# Designing an antibody Fv against a PRC-barrel domain-containing protein

The target is a PRC-barrel domain-containing protein: MPVTFGREIINREVHDVADDRLGIVTDFTIDIDSGQITNILVMIESDINPQLLPWPTVNGLLSVPVEEIDSVGKVIKLSE

The starting Fv, numbered sequentially along each chain (H: heavy, L: light; target residues take no prefix): VH: QITLKESGPTLVKPTQTLTLTCTFSGFSISTGLHIESWIRQPPGKALEWLASIRNNDNKFYNPSLKSRLTVTKDTSKNQVVLTMTNMDPVDTATYYCARVDRRSKFYWGQGTLVTVSS VL: DIQMTQSPSSLSTSVGDRVTITCRASQDIDKYVAWYQQKPGKAPKLLIYDADKLQSGVASRFSGSGSGTDFTFTISSLQPEDVATYFCQQIYNLAFTFGQGTKLEIK

Predicted structure:
């Protein structure tokens, strides 16, 4: 089972299901009780309106649940 | 290259249910982060937003019309369908479907005039 | 519900004149305003998005400005083909509300 370091994911590109670039990973949120990563925080492209996306913003970053991730490779590909 | 075409009845009697279909060409409604929307315009009046639907099937309705509206998606036919119940002559309008990309750009259909009269 | 209050409701001016139309949102909507041109019997044509960005294929005499609640649409030099009704639209949220429109005519 492949694993990686959290810092290797920072600044990785995030693409939607159609392979359109959404932004880059800036941070993660962690459930303090379980230790599980719950969301990736994405700095989205300046020409994207975050209000039209299905995920909320937190401190100006798009908060994407990790359940939305289809694969983690050279880019992080979302299932939506 | 992306086209949207509204189809459905042009004449509806009061109290009947209107069903309009928007057929998309040049892209698939089953992929990507996009929004489909229905908007109407009574003759000589302002545009009025009716409903929106996301690719993940989340739906949003104009609060003043919510009890009368249903929007659904048929990805196998590449279509979005609007249903509006209990039609009244005041609902006479041109009905447009639209696609909104994530950069806030609207792509409009030609519109279809629906007349509600006895 | 975000209300878009547009003014003036109508405007009659001469070819070559500068035209200014304003739109006020009932709340802060950042830059998420679009401006449309609509001619009779036609669907609205997008001119300006994100308050100040010109849509591809649209003449450079059209421009927009503003942020927050106050937005302005400008035609720098009116041409005969610009006779139409113009609308603002908020795209801040999915309840895409519109201004009432400004009917533009040439004297």
């Amino acid at each position: 089972m492949p694993v990686t370091f959290g810092r290797e994911i920072i600044n990785r590109e995030v693409h939607d299901v159609a392979d359109d670039r959404l932004g880059i990973v800036t941070d993660f949120t962690i459930d303090i009780d379980s230790g599980q990563i719950t969301n990736i925080l994405v700095m989205i492209e300046s020409d994207i309106n975050p209000q039209l996306l299905p995920w909320p913003t937190v401190n100006g970053l798009l908060s994407v649940p990790v359940e939305e991730i289809d694969s983690v490779g050279k880019v992080i590909k979302l299932s939506e | 290259q992306i086209t949207l075409k509204e189809s459905g009845p042009t004449l509806v009697k009061p109290t009947q249910t209107l069903t309009l279909t928007c057929t998309f060409s040049g892209f698939s409604i089953s992929t990507g982060l996009h929004i489909e929307s229905w908007i109407r315009q009574p003759p000589g009046k302002a545009l009025e937003w009716l409903a929106s639907i996301r690719n993940n099937d989340n739906k949003f309705y104009n609060p003043s019309l919510k009890s009368r509206l249903t929007v659904t998606k048929d990805t196998s036919k590449n279509q979005v369908v609007l249903t509006m119940t209990n039609m009244d002559p005041v609902d006479t309008a041109t009905y447009y479907c639209a696609r909104v990309d994530r950069r806030s750009k609207f792509y409009w259909g030609q519109g279809t005039l629906v007349t509600v009269s006895s | 519900d975000i209300q878009m209050t547009q003014s003036p409701s109508s405007l009659s001016t001469s070819v070559g004149d500068r035209v200014t139309i304003t739109c006020r949102a009932s709340q802060d909507i950042d830059k998420y305003v679009a401006w449309y041109q609509q001619k009779p019997g036609k669907a609205p044509k997008l001119l300006i998005y994100d308050a100040d960005k010109l849509q591809s294929g649209v003449a450079s005499r059209f421009s927009g400005s503003g942020s927050g609640t106050d937005f302005t649409f400008t035609i720098s030099s009116l041409q005969p083909e610009d006779v139409a009704t113009y609308f603002c639209q908020q795209i801040y949220n999915l309840a895409f509300t519109f201004g009432q429109g400004t009917k533009l005519e040439i004297k």

Every structure here, and every gain, loss or tie in binding, is a computed estimate rather than a measurement.

## CDR-H3 and the surrounding loops

The first mutant is H:T31W + H:R102W + L:Y32L. H:Thr31 grazes the target's Val17, and L:Tyr32 rests against Asn49. H:Arg102, in CDR-H3, forms a salt bridge with Asp16, lies against Asp20 and Ile48, and hydrogen-bonds to the Arg21 backbone, while its own backbone pairs with that of Asn49. Where does this mutant stand in predicted binding relative to the reference, meaning the best design so far? Behind it, so the starting design stays.

H:Trp102 keeps the backbone pairing and reaches Leu22 and Leu53, but loses the salt bridge and the Arg21 bond. The other positions keep their partners. A bulky ring may suit this acidic spot poorly, though no change is tested alone.

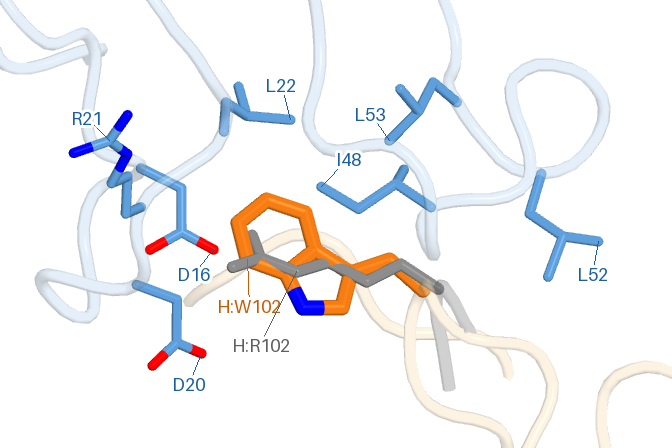
H:R102W is shown with the old side chain in gray, the new one in orange, and target residues including Asp16, Asp20 and Ile48 in blue. Here and below, any dashes link polar atoms that lie close in one sampled model; the discussion ignores those that don't recur across predictions.

H:G32N + H:R102N replaces the same arginine along with a CDR-H1 glycine that skims Asp16, Val17 and Ala18. What does the pair do to predicted binding? Nothing notable, and the reference is unchanged.

H:Asn32 brushes Val17 and Glu80, while H:Asn102 retains only the backbone bond to Asn49. The arginine side chain may therefore contribute less than its contacts suggest.

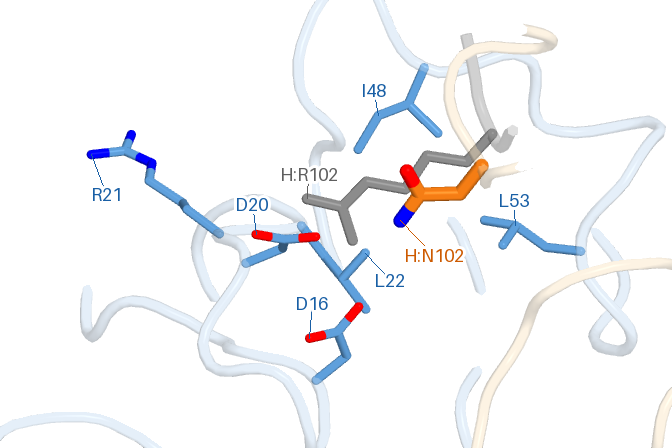
H:R102N is shown with target Asp16, Asp20, Arg21 and Ile48.

H:R102T + L:I91L again replaces the arginine facing Asp16. It also alters L:Ile91 in CDR-L3, which touches Leu52 and hydrogen-bonds through its backbone to Asn49. Where is this mutant predicted to land relative to the reference? Above it, and both changes carry forward.

H:Thr102 meets Leu53, L:Leu91 loses the Leu52 contact, and both keep their backbone bonds to Asn49. The new side chains may let the loops settle more comfortably around that asparagine, but the credit cannot be divided.

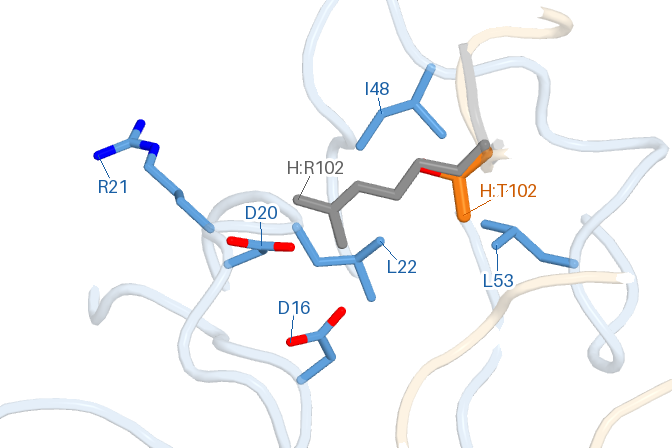
H:R102T is shown with target Asp16, Asp20, Ile48 and Leu53.

## Around target Leu52 to Trp55

H:R54W + L:L91S replaces a CDR-H2 arginine that leans on Pro54 and hydrogen-bonds to the backbone of Leu52 and Leu53, plus the leucine whose backbone holds Asn49. Does it disrupt the modelled association? Yes, association suffers, and the mutant is dropped.

H:Trp54 lies against Leu53 and Pro54 without those hydrogen bonds, whereas L:Ser91 keeps its bond. Arginine is a good donor to exposed backbone carbonyls, so its loss is a plausible cause.

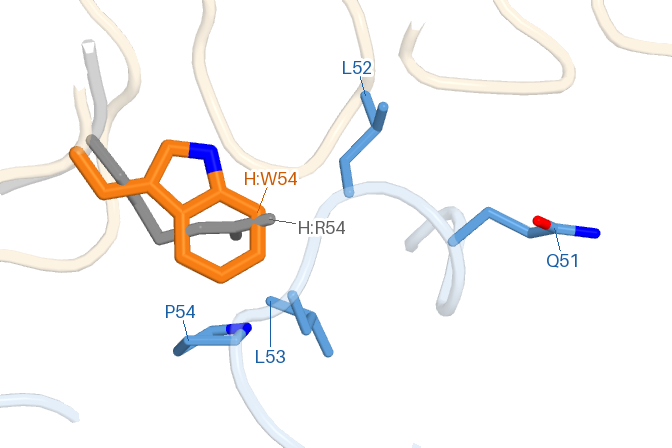
H:R54W is shown with target Gln51, Leu52, Leu53 and Pro54.

H:L33W changes a CDR-H1 leucine nestled among Asp16, Leu53, Pro54, Trp55 and Glu80. Where does its predicted binding stand? Behind the reference, so leucine stays.

The tryptophan adds a hydrogen bond to the Glu80 backbone but loses touch with Asp16. Its rigid ring probably fits this largely nonpolar hollow less well than leucine does.

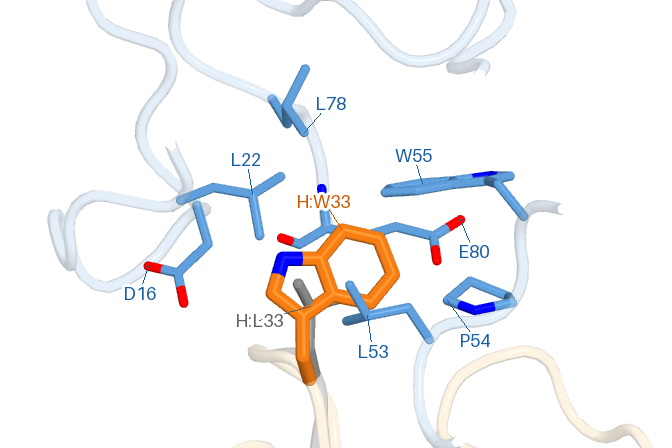
H:L33W is shown with target Asp16, Leu53, Pro54, Trp55 and Glu80.

H:R54I + L:L94F replaces the arginine bonded to the Leu52 and Leu53 backbone and a CDR-L3 leucine resting on Leu52. What does this do to binding? It is predicted to weaken it, and neither change is kept.

H:Ile54 makes no lasting contact, while L:Phe94 still meets Leu52. Elsewhere, H:Asn55 gains a hydrogen bond to Glu80 and H:Leu33 loses Leu53. The missing arginine bonds are again a likely cost, since isoleucine's side chain cannot replace them.

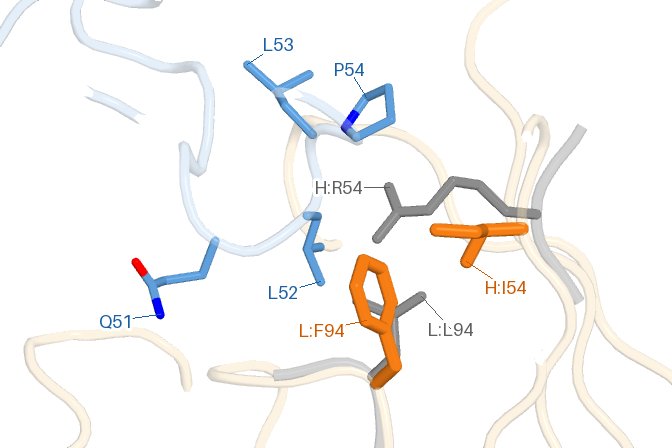
H:R54I + L:L94F is shown with target Gln51, Leu52, Leu53 and Pro54.

## Around target Asp16 to Leu22

H:T102K changes only the threonine that touches Leu53 and pairs with the Asn49 backbone. Where does the mutant land in the predictions? Above the reference, which it now replaces.

H:Lys102 keeps both contacts, forms salt bridges with Asp16 and Asp20, and runs alongside Leu22 and Ile48. Lysine seems to match both halves of this site, offering a hydrocarbon stem to the nonpolar residues and a positive tip to the acids. The original arginine bridged only to Asp16, so fit probably matters as well as charge.

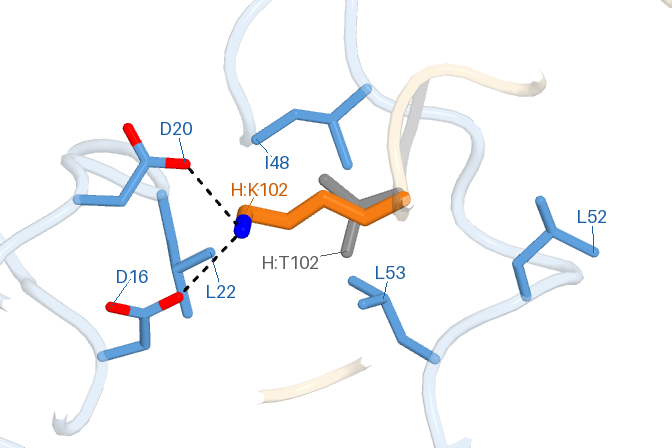
H:T102K is shown with target Asp16, Asp20, Leu22, Ile48 and Leu53.

H:T31I alters a CDR-H1 threonine that has no persistent partner in this reference. Does it disrupt association? No, the computed association is about the same, and threonine stays.

The isoleucine only brushes Val17 and Ala18, probably burying too little surface to matter.

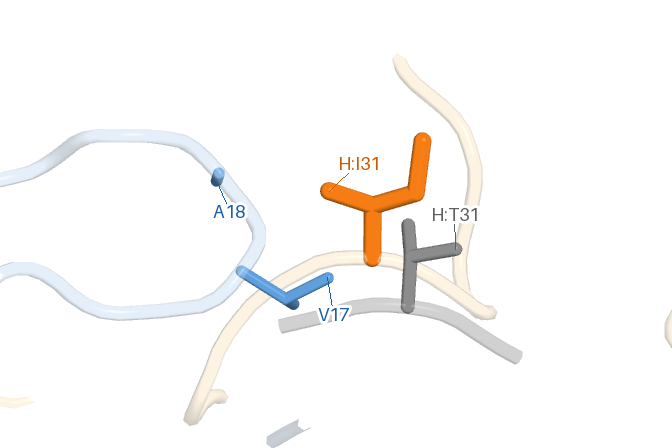
H:T31I is shown with target Val17 and Ala18.

## Along the target's Asp47 to Trp55 stretch

In H:I35F + H:R103H + L:L91D, the outgoing H:Ile35 of CDR-H1 touches Leu52, and the L:Leu91 backbone bonds to Asn49. H:Arg103 of CDR-H3 forms salt bridges with Asp20 and Asp47 and lies against Asp47 and Ile48. Where does this mutant stand in predicted binding? Far behind the reference, which remains in place.

H:Phe35 and L:Asp91 keep their partners. H:His103 touches Ile48 and bonds to the Asp47 backbone, without salt bridges. H:Lys102 and H:Ser104 both lose their hydrogen bonds to Asn49, and the lysine also loses Leu53, although the L:Tyr92 backbone gains a bond to Asn49. The disturbed network around Asn49 may explain the large drop, but which change causes it is unknown.

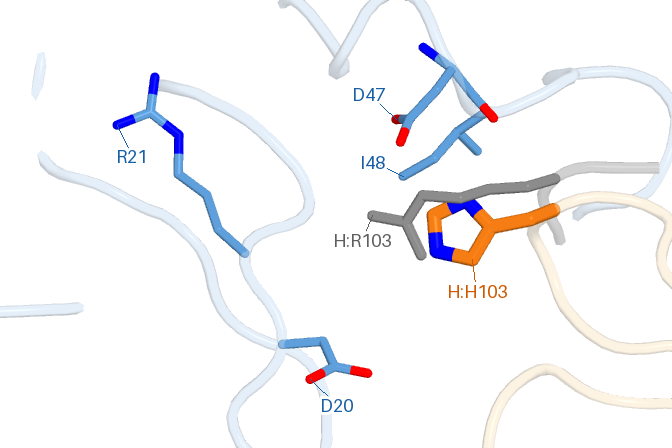
H:R103H is shown with target Asp20, Arg21, Asp47 and Ile48.

H:L33Y replaces the leucine now surrounded by Asp16, Leu22, Leu53, Pro54, Trp55 and Glu80. What does it do to predicted binding? It weakens it, so leucine is retained.

Tyrosine keeps all these neighbors and bonds to the Glu80 backbone, but L:Leu94 loses Leu52. As with tryptophan, the extra bond apparently fails to pay for fitting in a larger ring.

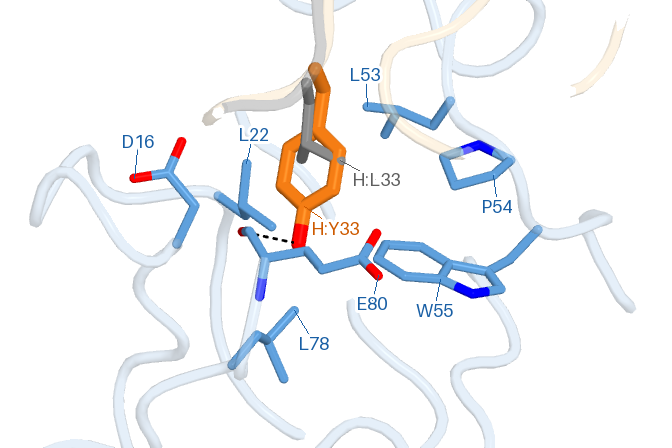
H:L33Y is shown with target Leu22, Leu53, Pro54, Trp55 and Glu80.

H:N55S + H:K102I + L:L94V alters a CDR-H2 asparagine grazing Glu80, the lysine bridging Asp16 and Asp20, and a leucine resting on Leu52. Where is it expected to land? Below the reference, and it is set aside.

H:Ile102 keeps Ile48, Leu53 and the Asn49 bond but cannot form salt bridges. L:Val94 scarcely reaches Leu52, H:Ser55 still grazes Glu80, and H:Arg103 gains a bond to the Arg21 backbone. Lost charge and looser packing could both contribute.

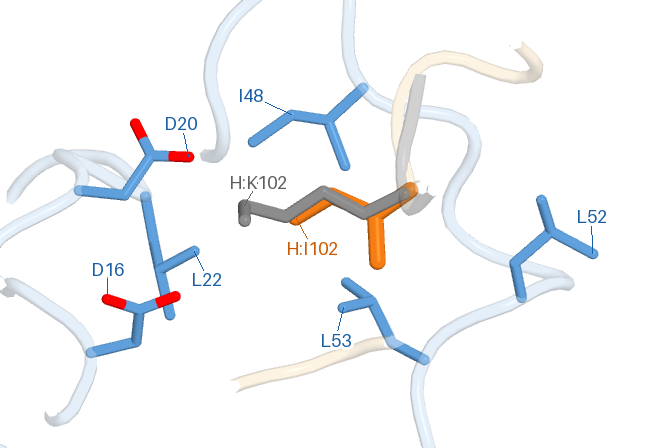
H:K102I is shown with target Asp16, Asp20, Ile48 and Leu53.

L:Y92H changes a CDR-L3 tyrosine lying against Gln51. Does it disrupt the modelled association? No, association is essentially unaffected, and the reference stands.

Histidine meets Gln51 too, suggesting that either ring supplies enough surface here.

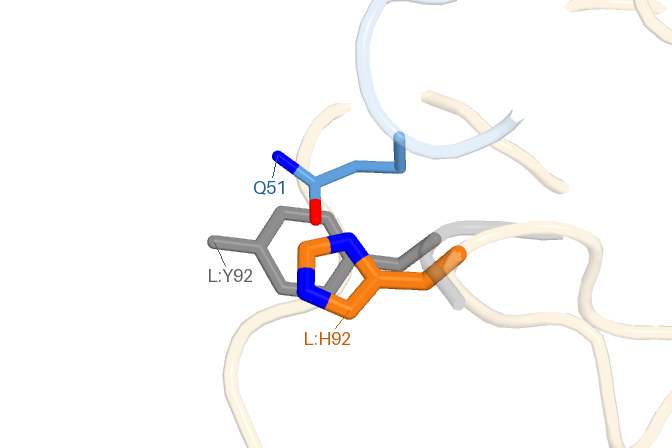
L:Y92H is shown with target Gln51.

H:I35W + H:R54N + L:L91F replaces the isoleucine on Leu52, the arginine bonded to the Leu52 and Leu53 backbone, and the leucine bonded to Asn49. Where does it stand in computed binding? Behind the reference, so nothing carries forward.

H:Trp35 still meets Leu52, but H:Asn54 only skims Pro54, and L:Phe91 grazes Asn49 without bonding. The lost hydrogen bonds are a likely reason, consistent with the earlier replacements of H:Arg54.

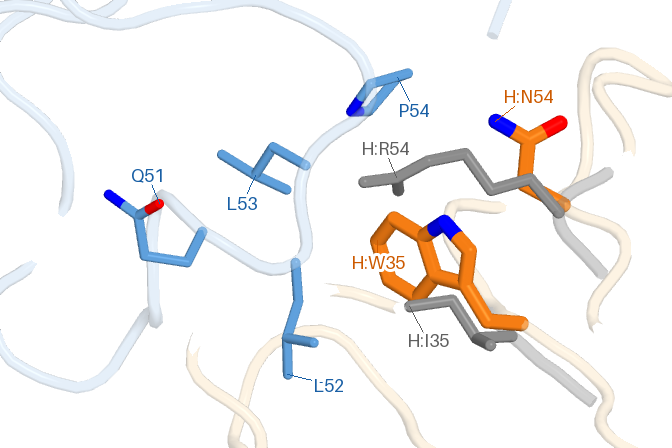
H:R54N + H:I35W is shown with target Gln51, Leu52, Leu53 and Pro54.

H:R103Y + L:Y92H + L:A95L changes the arginine paired with Asp20 and Asp47, the tyrosine on Gln51, and a CDR-L3 alanine with no regular target partner. What does it do to predicted binding? It strengthens it, and this mutant becomes the reference.

H:Tyr103 covers Asp47 and Ile48 without salt bridges, L:His92 keeps Gln51, and L:Leu95 stays off the target. H:Lys102 loses Leu53. These contacts do not readily explain the gain. Since L:Y92H alone is neutral, ring packing at H:103 or an indirect effect of L:Leu95 may help, but neither is isolated.

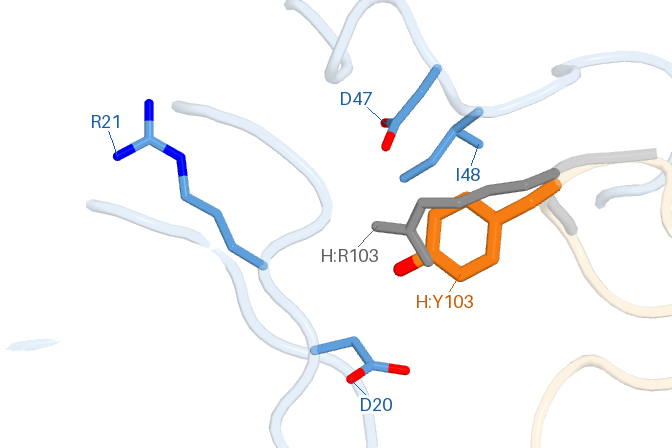
H:R103Y is shown with target Asp20, Arg21, Asp47 and Ile48.

## The outer loops and the acidic patch

H:N58E alters a CDR-H2 asparagine that does not engage the target. Where is it predicted to land? On par with the reference, which is kept.

The glutamate finds no partner either, so its charge probably sits too far away to matter.

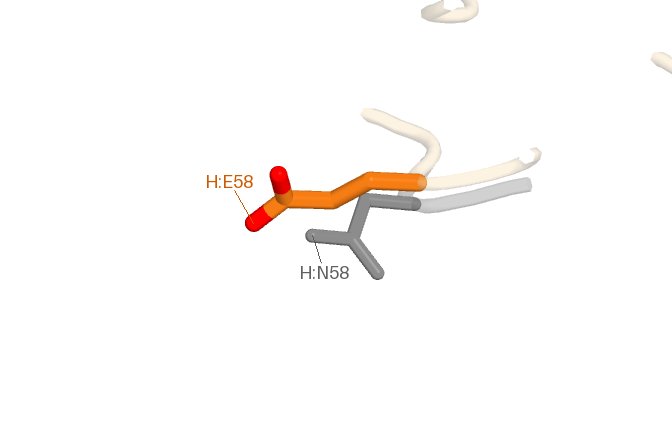
H:N58E is shown with no target residue near enough to be drawn.

H:K102V + L:D30E + L:L91I replaces the lysine bridging Asp16 and Asp20, a CDR-L1 aspartate clear of the target, and the leucine bonded to Asn49. Does it disrupt association? Yes, predicted association falls, and the changes are dropped.

H:Val102 touches Ile48 and Leu53, L:Ile91 regains Leu52, and both keep their Asn49 bonds. L:Glu30 remains unengaged. As with isoleucine at H:102, the missing salt bridges are the likeliest cost.

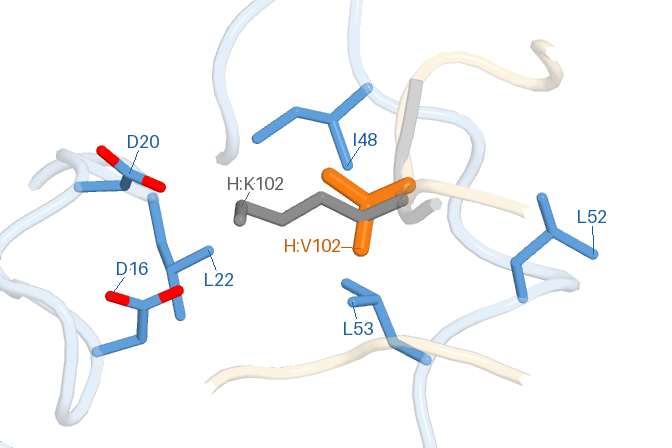
H:K102V is shown with target Asp16, Asp20, Ile48 and Leu53.

In H:T31I + H:N58E + L:D52T, the outgoing threonine grazes Val17, while H:Asn58 and CDR-L2's L:Asp52 have no settled partners. Where does its predicted binding stand? Level with the reference, which stays.

H:Ile31 now sits against Val17, and the other new residues remain unengaged. This contact is probably too exposed to add much.

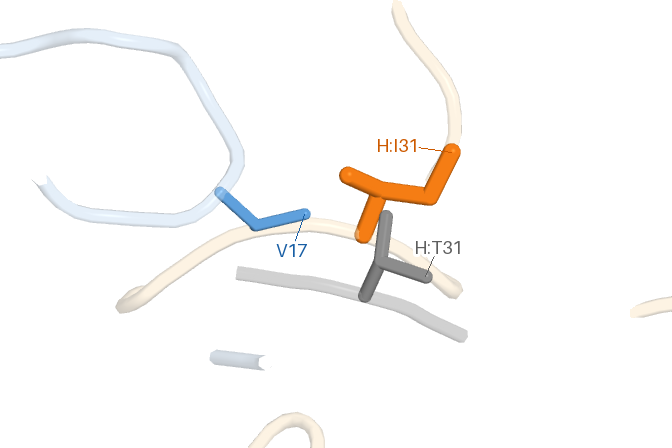
H:T31I is shown with target Val17.

H:T31I + H:N58E + H:K105R changes the same threonine beside Val17 and the same free asparagine, plus a CDR-H3 lysine with no lasting target contact. What does it do to binding? Predicted binding holds steady, and the reference is unchanged.

H:Ile31 again meets Val17, while neither H:Glu58 nor H:Arg105 finds a partner. These peripheral positions appear tolerant of the changes tried.

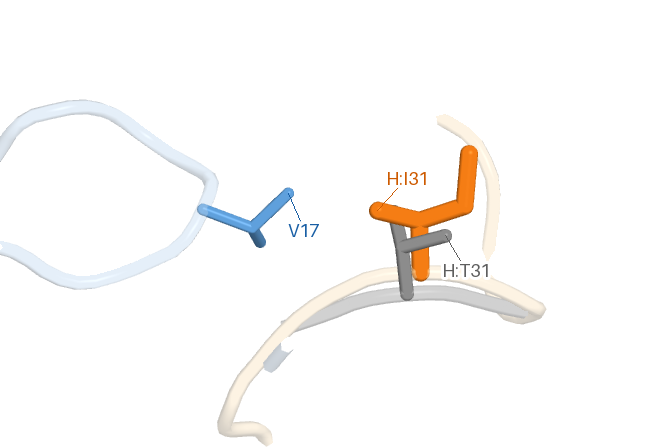
H:T31I is shown beside Val17 of the target.

## What this target wants from a binder

The best design overall carries H:R102K + H:R103Y + L:I91L + L:Y92H + L:A95L. It is predicted to bind far better than the start, and its interface is modelled with confidence.

Its sequence is: VH: QITLKESGPTLVKPTQTLTLTCTFSGFSISTGLHIESWIRQPPGKALEWLASIRNNDNKFYNPSLKSRLTVTKDTSKNQVVLTMTNMDPVDTATYYCARVDKYSKFYWGQGTLVTVSS VL: DIQMTQSPSSLSTSVGDRVTITCRASQDIDKYVAWYQQKPGKAPKLLIYDADKLQSGVASRFSGSGSGTDFTFTISSLQPEDVATYFCQQLHNLLFTFGQGTKLEIK

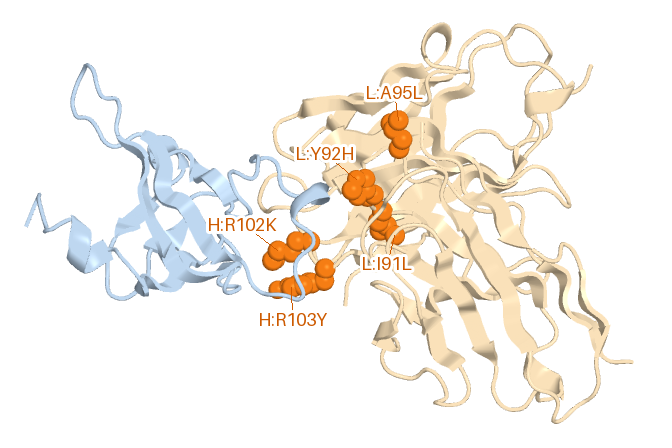
The whole final complex is shown with the target in pale blue, the binder in pale orange, and side chains that differ from the start as orange spheres.

The predictions favor a binder that surrounds the target's Asn49, with hydrogen bonds from H:Ser104 and the backbones of H:102 and L:91, and with L:Tyr32 alongside. Nearby, H:Ile35, L:Leu94 and L:Phe96 give Leu52 a nonpolar cradle, and L:Lys31 bonds to the Ser46 backbone.

The clearest side-chain preferences, each backed by single changes, are lysine at H:102, reaching both Asp16 and Asp20, and leucine rather than a large ring at H:33. Mutants with several changes also support arginine at H:54 as a donor to the target's backbone, leucine at L:91, and tyrosine at H:103 together with leucine at L:95. Either tyrosine or histidine serves at L:92.

The predictions argue against replacing H:Arg54, trading H:Lys102 for a branched nonpolar residue, or disturbing the bonds to Asn49. Aromatic residues at H:35 appear only in mutants predicted to be weaker, and the changes tried at H:58, H:105 and L:52, like isoleucine at H:31, offer little.